# A minibinder at the strand edge of a bacterial dehydratase

The target was a putative pterin-4-alpha-carbinolamine dehydratase from bacteria. Its site combined an exposed strand, an adjoining helix and loops bearing histidines and a tryptophan.

Target sequence: MEKLNEAEVERELADTPGWERAGDSIVRTAKFKDFKEAMEFVNRVAGVAEEANHHPDITIQWNTVTLTQSTHVAGGLTEHDFRLARRLNAL

Starting minibinder, 68 residues: SPSSASNVNGKRRYRLVGERGRDPITSIIEVDPKKHPGGGSPEEVERIAEEIVERLKEIFGLVEVPDQ

Backbone model:
Amino acid sequence: MEKLNEAEVERELADTPGWERAGDSIVRTAKFKDFKEAMEFVNRVAGVAEEANHHPDITIQWNTVTLTQSTHVAGGLTEHDFRLARRLNAL
Amino acid sequence: SPSSASNVNGKRRYRLVGERGRDPITSIIEVDPKKHPGGGSPEEVERIAEEIVERLKEIFGLVEVPDQ
């Protein structure tokens, strides 16, 4: 809901392995052995995002999926972004 | 049937949009034919990208919009 300050973002990043900050967003890139595995991952991401009512931007390059999280209405990163990211790590 | 995808620096870009409650949802599928160097033709890349687009439309309930 509310935009995190810099110290809060750094603390959340420390608890969110695999994600990197890029400006107002956090980004994770995952590679799979083929297109089918990448699509299965995207399908699972979709399910989690719907359940959380918070959705990443998704870039797909054959077997590489890039997820970008930000809270657009807050103008930056919120707890929702990091909570979703950690849930997506469990996939 | 015809896609609204655009070309940005040699990449095909599909833009999907929708809404869930108060949060807007934007998904961007960017396919770079140059990024599968042992892979198929540009036609195969486009077909695979369209398959991904259709699945995201189903799962996220999104619609494809023109990408400028």

At the outset, the binder's helix laid I48, I52, I59 and F60 along a surface that included target F35, M39 and A46. Binder R20 formed a salt bridge with target E50, while binder I25, I29 and H36 met target H55, I60 and W62, respectively.

All structures and changes in binding were computed, and none was checked by experiment. Each variant was built on the best design so far, called the working design, and compared with it. Below, residues belong to the binder unless marked as the target's.

## The helix face and its flanks

Carrying I52Y, the modelled complex appeared about as stable as the starting one. Both side chains rested against target M39, suggesting room for a ring but little reward for it. Isoleucine stayed.

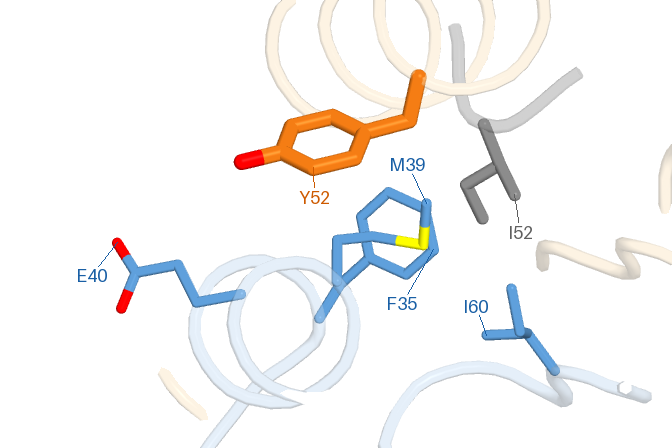
I52Y near target F35, M39, E40 and I60, with the old side chain gray, the new one orange and target residues blue. In every panel, a dashed line is a polar contact in that particular model; the description keeps to bonds found in a majority of the models.

The variant with R20N and H36F was expected to bind more weakly, and it could not be placed reliably on the target. Asparagine is short and neutral, so it probably forfeited the salt bridge to target E50, although the change beside target W62 may also have mattered.

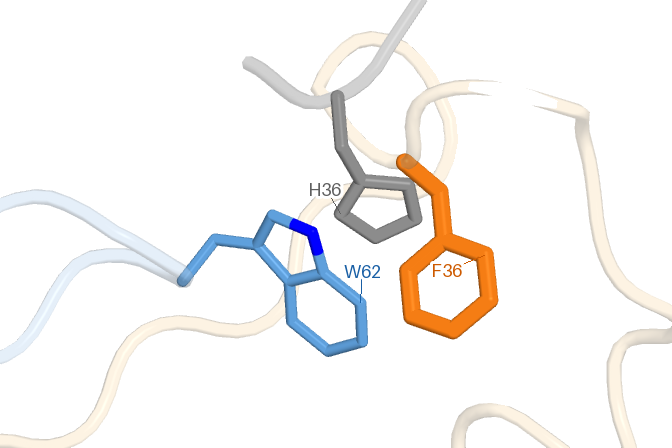
H36F beside target W62.

## The paired strands

Together, K11T and T26N left the predicted interaction essentially unchanged and were not kept. Position 11 lost a faint contact with target Q61, while position 26 went from brushing target P56 and D57 to a backbone hydrogen bond with the latter.

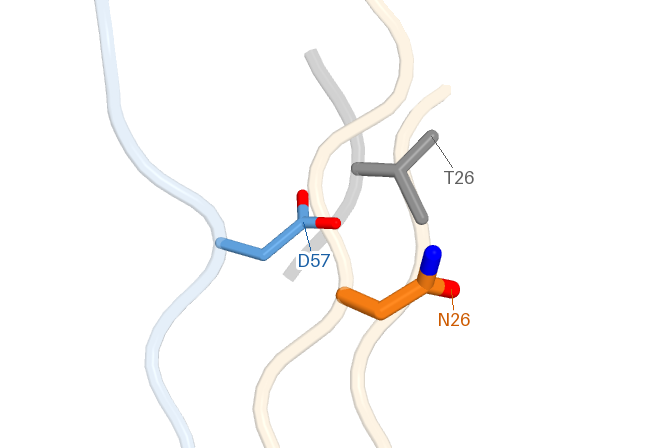
T26N beside target D57.

With S27R, the computed complex appeared less stable and had no dependable pose. The small serine on the third strand had only grazed target P56 and D57, and a long, charged arginine may not have fitted there.

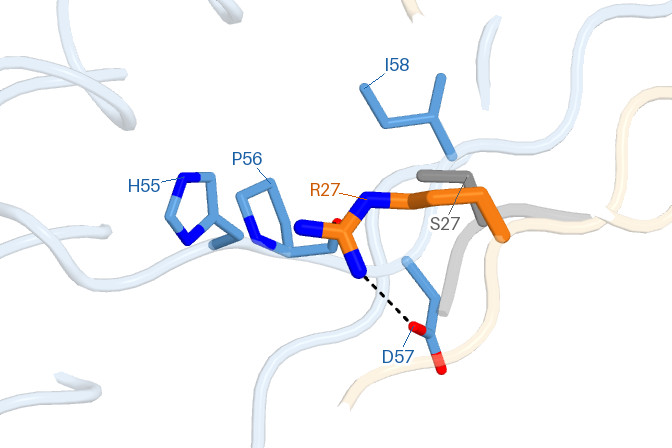
S27R near target H55, P56, D57 and I58.

The variant combining S27V and G40L was expected to bind more tightly, and it became the working design. V27 settled against target I58, and L40 lightly touched target W62 where glycine had made no lasting contact. New backbone hydrogen bonds joined T26 to target I58 and E30 to target W62. Valine favors extended strands and plausibly improved the pairing, but its effect was not separated from the leucine's.

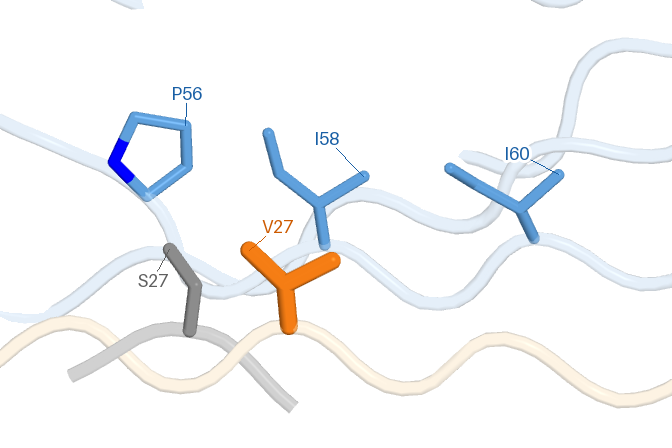
S27V near target P56, I58 and I60.

In combination, D23I, P24G and I28Y weakened the predicted interaction. Y28 preserved the backbone bonds to target I58 and I60, but I23 lost the aspartate's hydrogen bonds to target H54 and H55, and G24 scarcely reached target H72, where proline had rested. The R20 salt bridge also disappeared, so the damage seemed to center on the histidine end of the site.

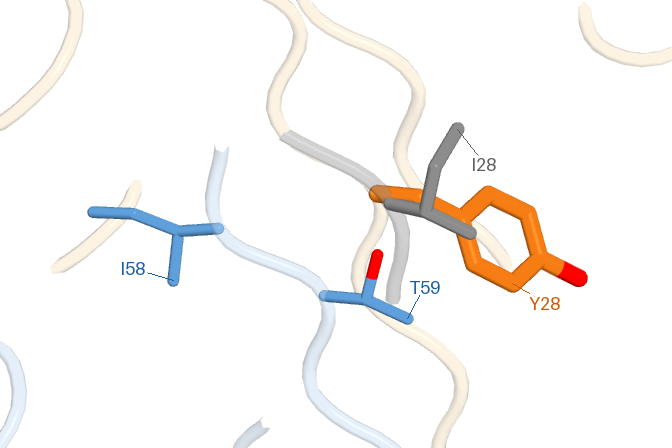
I28Y beside target I58 and T59.

## The nonpolar center and its borders

Carrying F60D, the modelled complex appeared less stable, and its arrangement was uncertain. Phenylalanine had covered target A46 and I58. Aspartate probably failed to fill that space and brought a charge that is costly to bury.

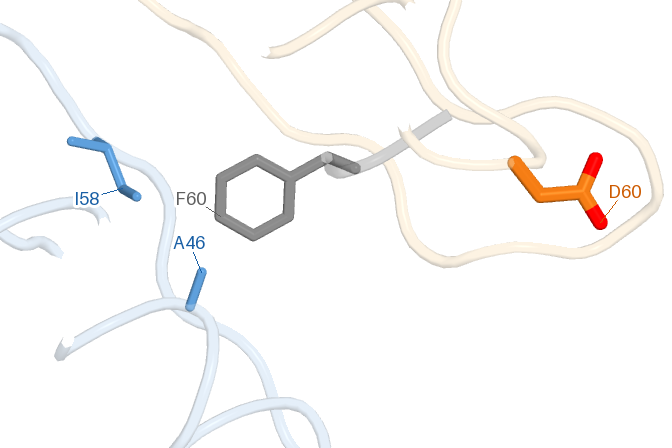
F60D laid onto the working design's pose, near target A46 and I58.

Weaker binding was expected of the variant with R22I and I29Y. R22 had lain against target V73 and I29 against target I60. No trustworthy pose emerged, so the contacts could not show which substitution was responsible.

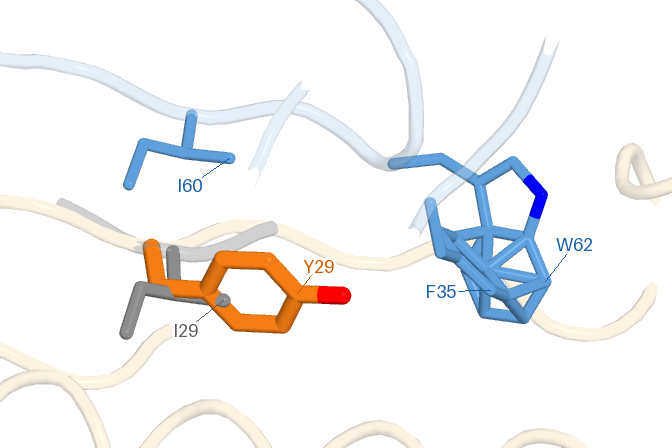
I29Y near target F35, I60 and W62.

The combination of V27W, E30L and P37W weakened the predicted interaction and left the binder's position unresolved. It replaced the valine on target I58, a glutamate hydrogen-bonded to target Q61 and a proline against target W62. Crowding by the tryptophans and loss of the polar bond were both plausible causes.

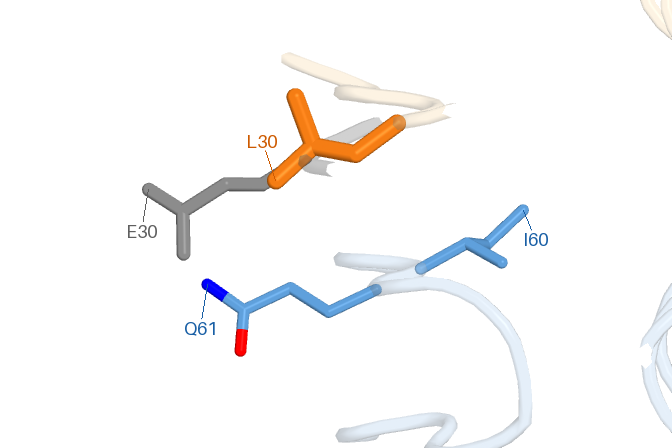
E30L beside target I60 and Q61.

## The two ends of the third strand

With R22E, the computed complex appeared far more stable, and this variant became the working design. Glutamate touched target V73 just as arginine had. Elsewhere, I48 gained contact with target M39 and I52 with target N43, while I28 left target T59 and F60 left target I58. The reversed charge may have suited the histidine-rich surroundings, though the local contacts did not explain so large a gain.

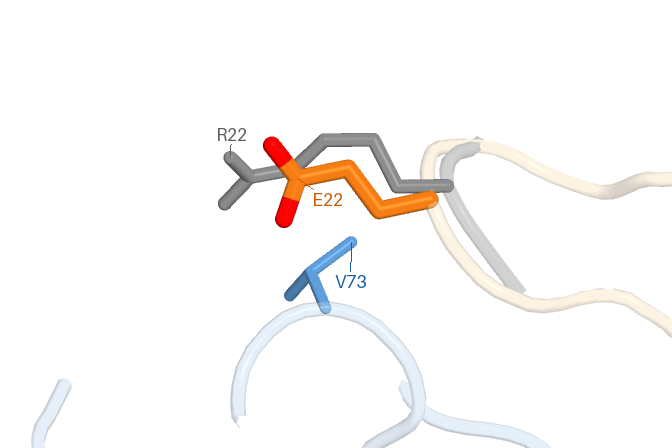
R22E beside target V73.

The P33L variant was expected to bind more weakly. Proline's glancing contact with target W62 vanished, and I52 parted from target N43, although I28 regained target T59. The rigid proline may have mattered chiefly by shaping its loop.

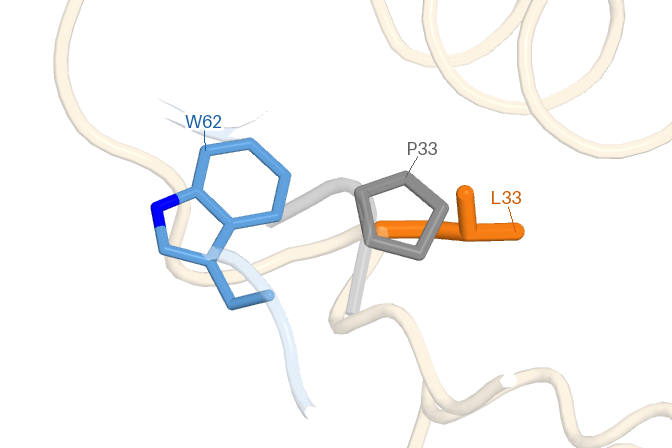
P33L near target W62.

Taken together, E30F, K34D and I52F greatly weakened the predicted interaction. F30 lay against target T59 and Q61 but lacked the glutamate's hydrogen bond to target Q61 and its backbone pairing with target W62. D34 lost a slight contact with that tryptophan. F52 kept target M39 but exchanged target V42 and N43 for target F35, from which V31 and V45 withdrew. No single substitution could be blamed.

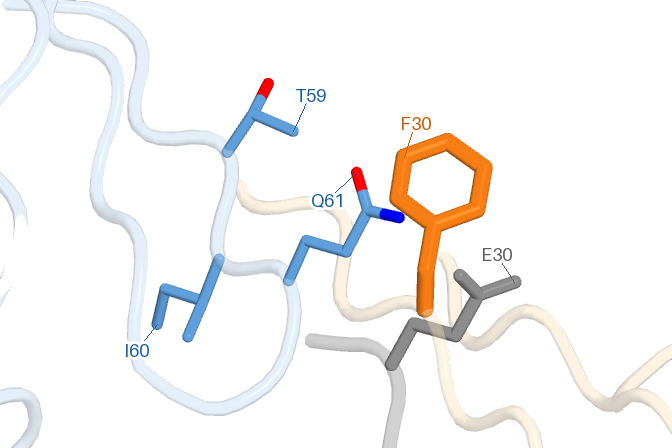
E30F near target T59, I60 and Q61.

Carrying D23N alone, the modelled complex appeared far less stable. Aspartate had hydrogen-bonded to target H54 and H55, including the latter's backbone, whereas asparagine merely leaned on target H72. Several helix contacts also lapsed. Because the two side chains are nearly equal in size, the charge and paired acceptor oxygens of the carboxylate were probably what this loop required.

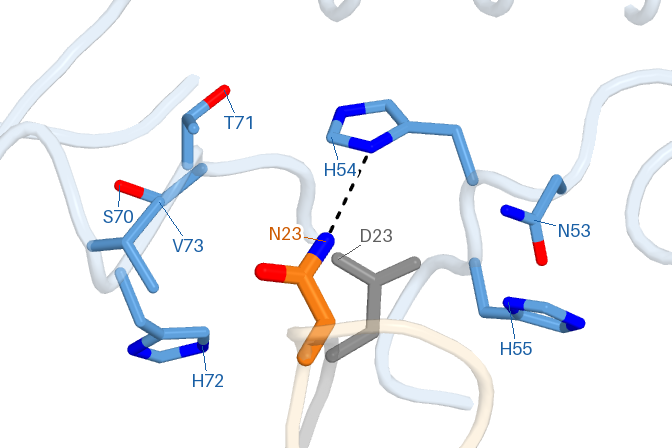
D23N near target H54, H55, H72 and their neighbors.

## The aromatic patch and the polar rim

The V45Y variant was expected to bind about as tightly as the working design and was not kept. Tyrosine met target F35 and W62 as valine had, and added contacts from I28 and I29 brought no evident benefit.

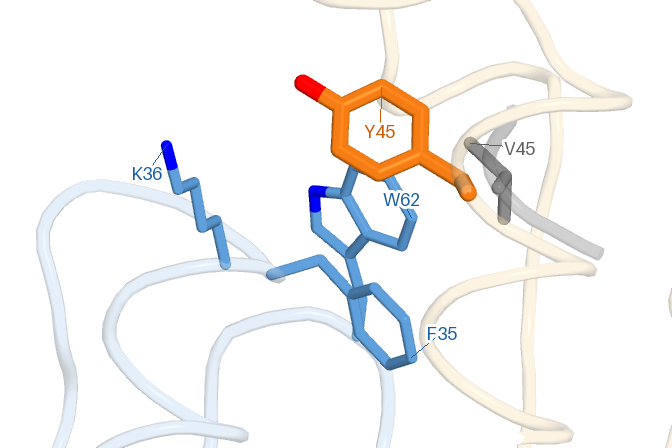
V45Y near target F35, K36 and W62.

On its own, E30S weakened the predicted interaction. Serine retained the backbone pairing with target I60 and W62 and touched target Q61, but no longer hydrogen-bonded to it. The R20 salt bridge and the bond from D23 to target H54 were also lost. Glutamate's reach and polarity therefore seemed useful, consistent with the earlier variants carrying leucine or phenylalanine here.

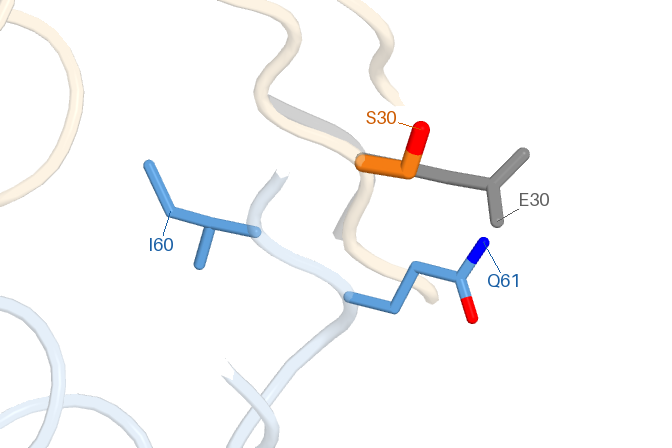
E30S beside target I60 and Q61.

With E22D, H36N and A49I, the computed complex appeared more stable, and all three entered the working design. D22 kept a negative charge beside target V73, N36 sat more fully against target W62 than histidine had, and I49 offered target F35 a larger nonpolar side chain. The backbones of D32 and K35 gained hydrogen bonds to target W62, while I29 moved from target I60 toward target M39. A closer fit around the two aromatic residues was a plausible explanation, though no substitution was tested alone.

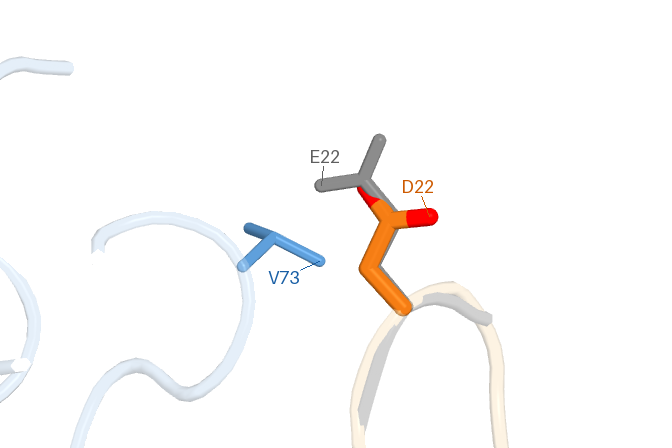
E22D beside target V73.

The variant with T26W, E30L and R55H was expected to bind far more weakly. W26 retained its backbone bonds, and H55, like the arginine before it, hydrogen-bonded to target N43. L30, however, lost the bonds to target Q61 and W62, and D23 lost its hold on target H55. These losses echoed earlier variants at position 30, but the other two substitutions may have contributed.

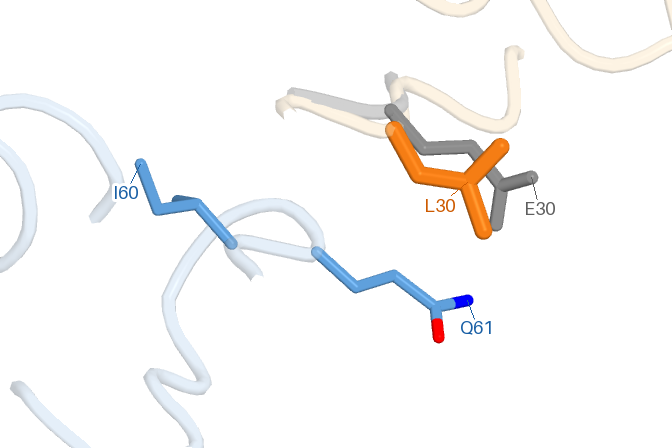
E30L near target I60 and Q61.

## The interface as a whole

The best design carried R22D, S27V, H36N, G40L and A49I relative to the start. It was predicted to bind far better, with a confidently modelled interface.

Final sequence: SPSSASNVNGKRRYRLVGERGDDPITVIIEVDPKKNPGGLSPEEVERIIEEIVERLKEIFGLVEVPDQ

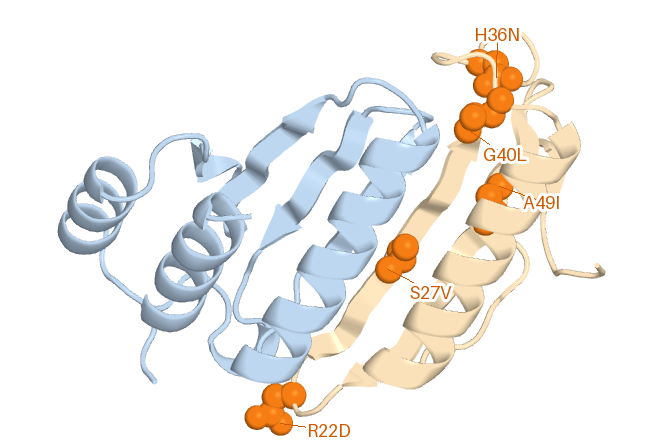
The final complex, with the target pale blue, the binder pale orange and side chains that differ from the start shown as orange spheres.

The predictions favored a binder strand paired with target I58, I60 and W62 through the backbones of positions 26, 28 and 30, with a compact nonpolar residue such as valine at 27. They favored acidic side chains at both ends: aspartate at 23 for target H54 and H55, either acid at 22, and glutamate at 30 for target Q61. Arginine at 20 supplied the salt bridge to target E50.

Alongside the strand, the favored design covered the target's helix with nonpolar residues at 45, 48, 49, 52, 59 and 60, and set a loop containing P33, N36 and P37 around target W62. Tyrosine at 45 or 52 added nothing evident. The predictions argued against arginine at 22 or 27, aspartate at 60, leucine at 33, and giving up the carboxylate at 30 or at 23, where even the closely similar amide was a poor replacement.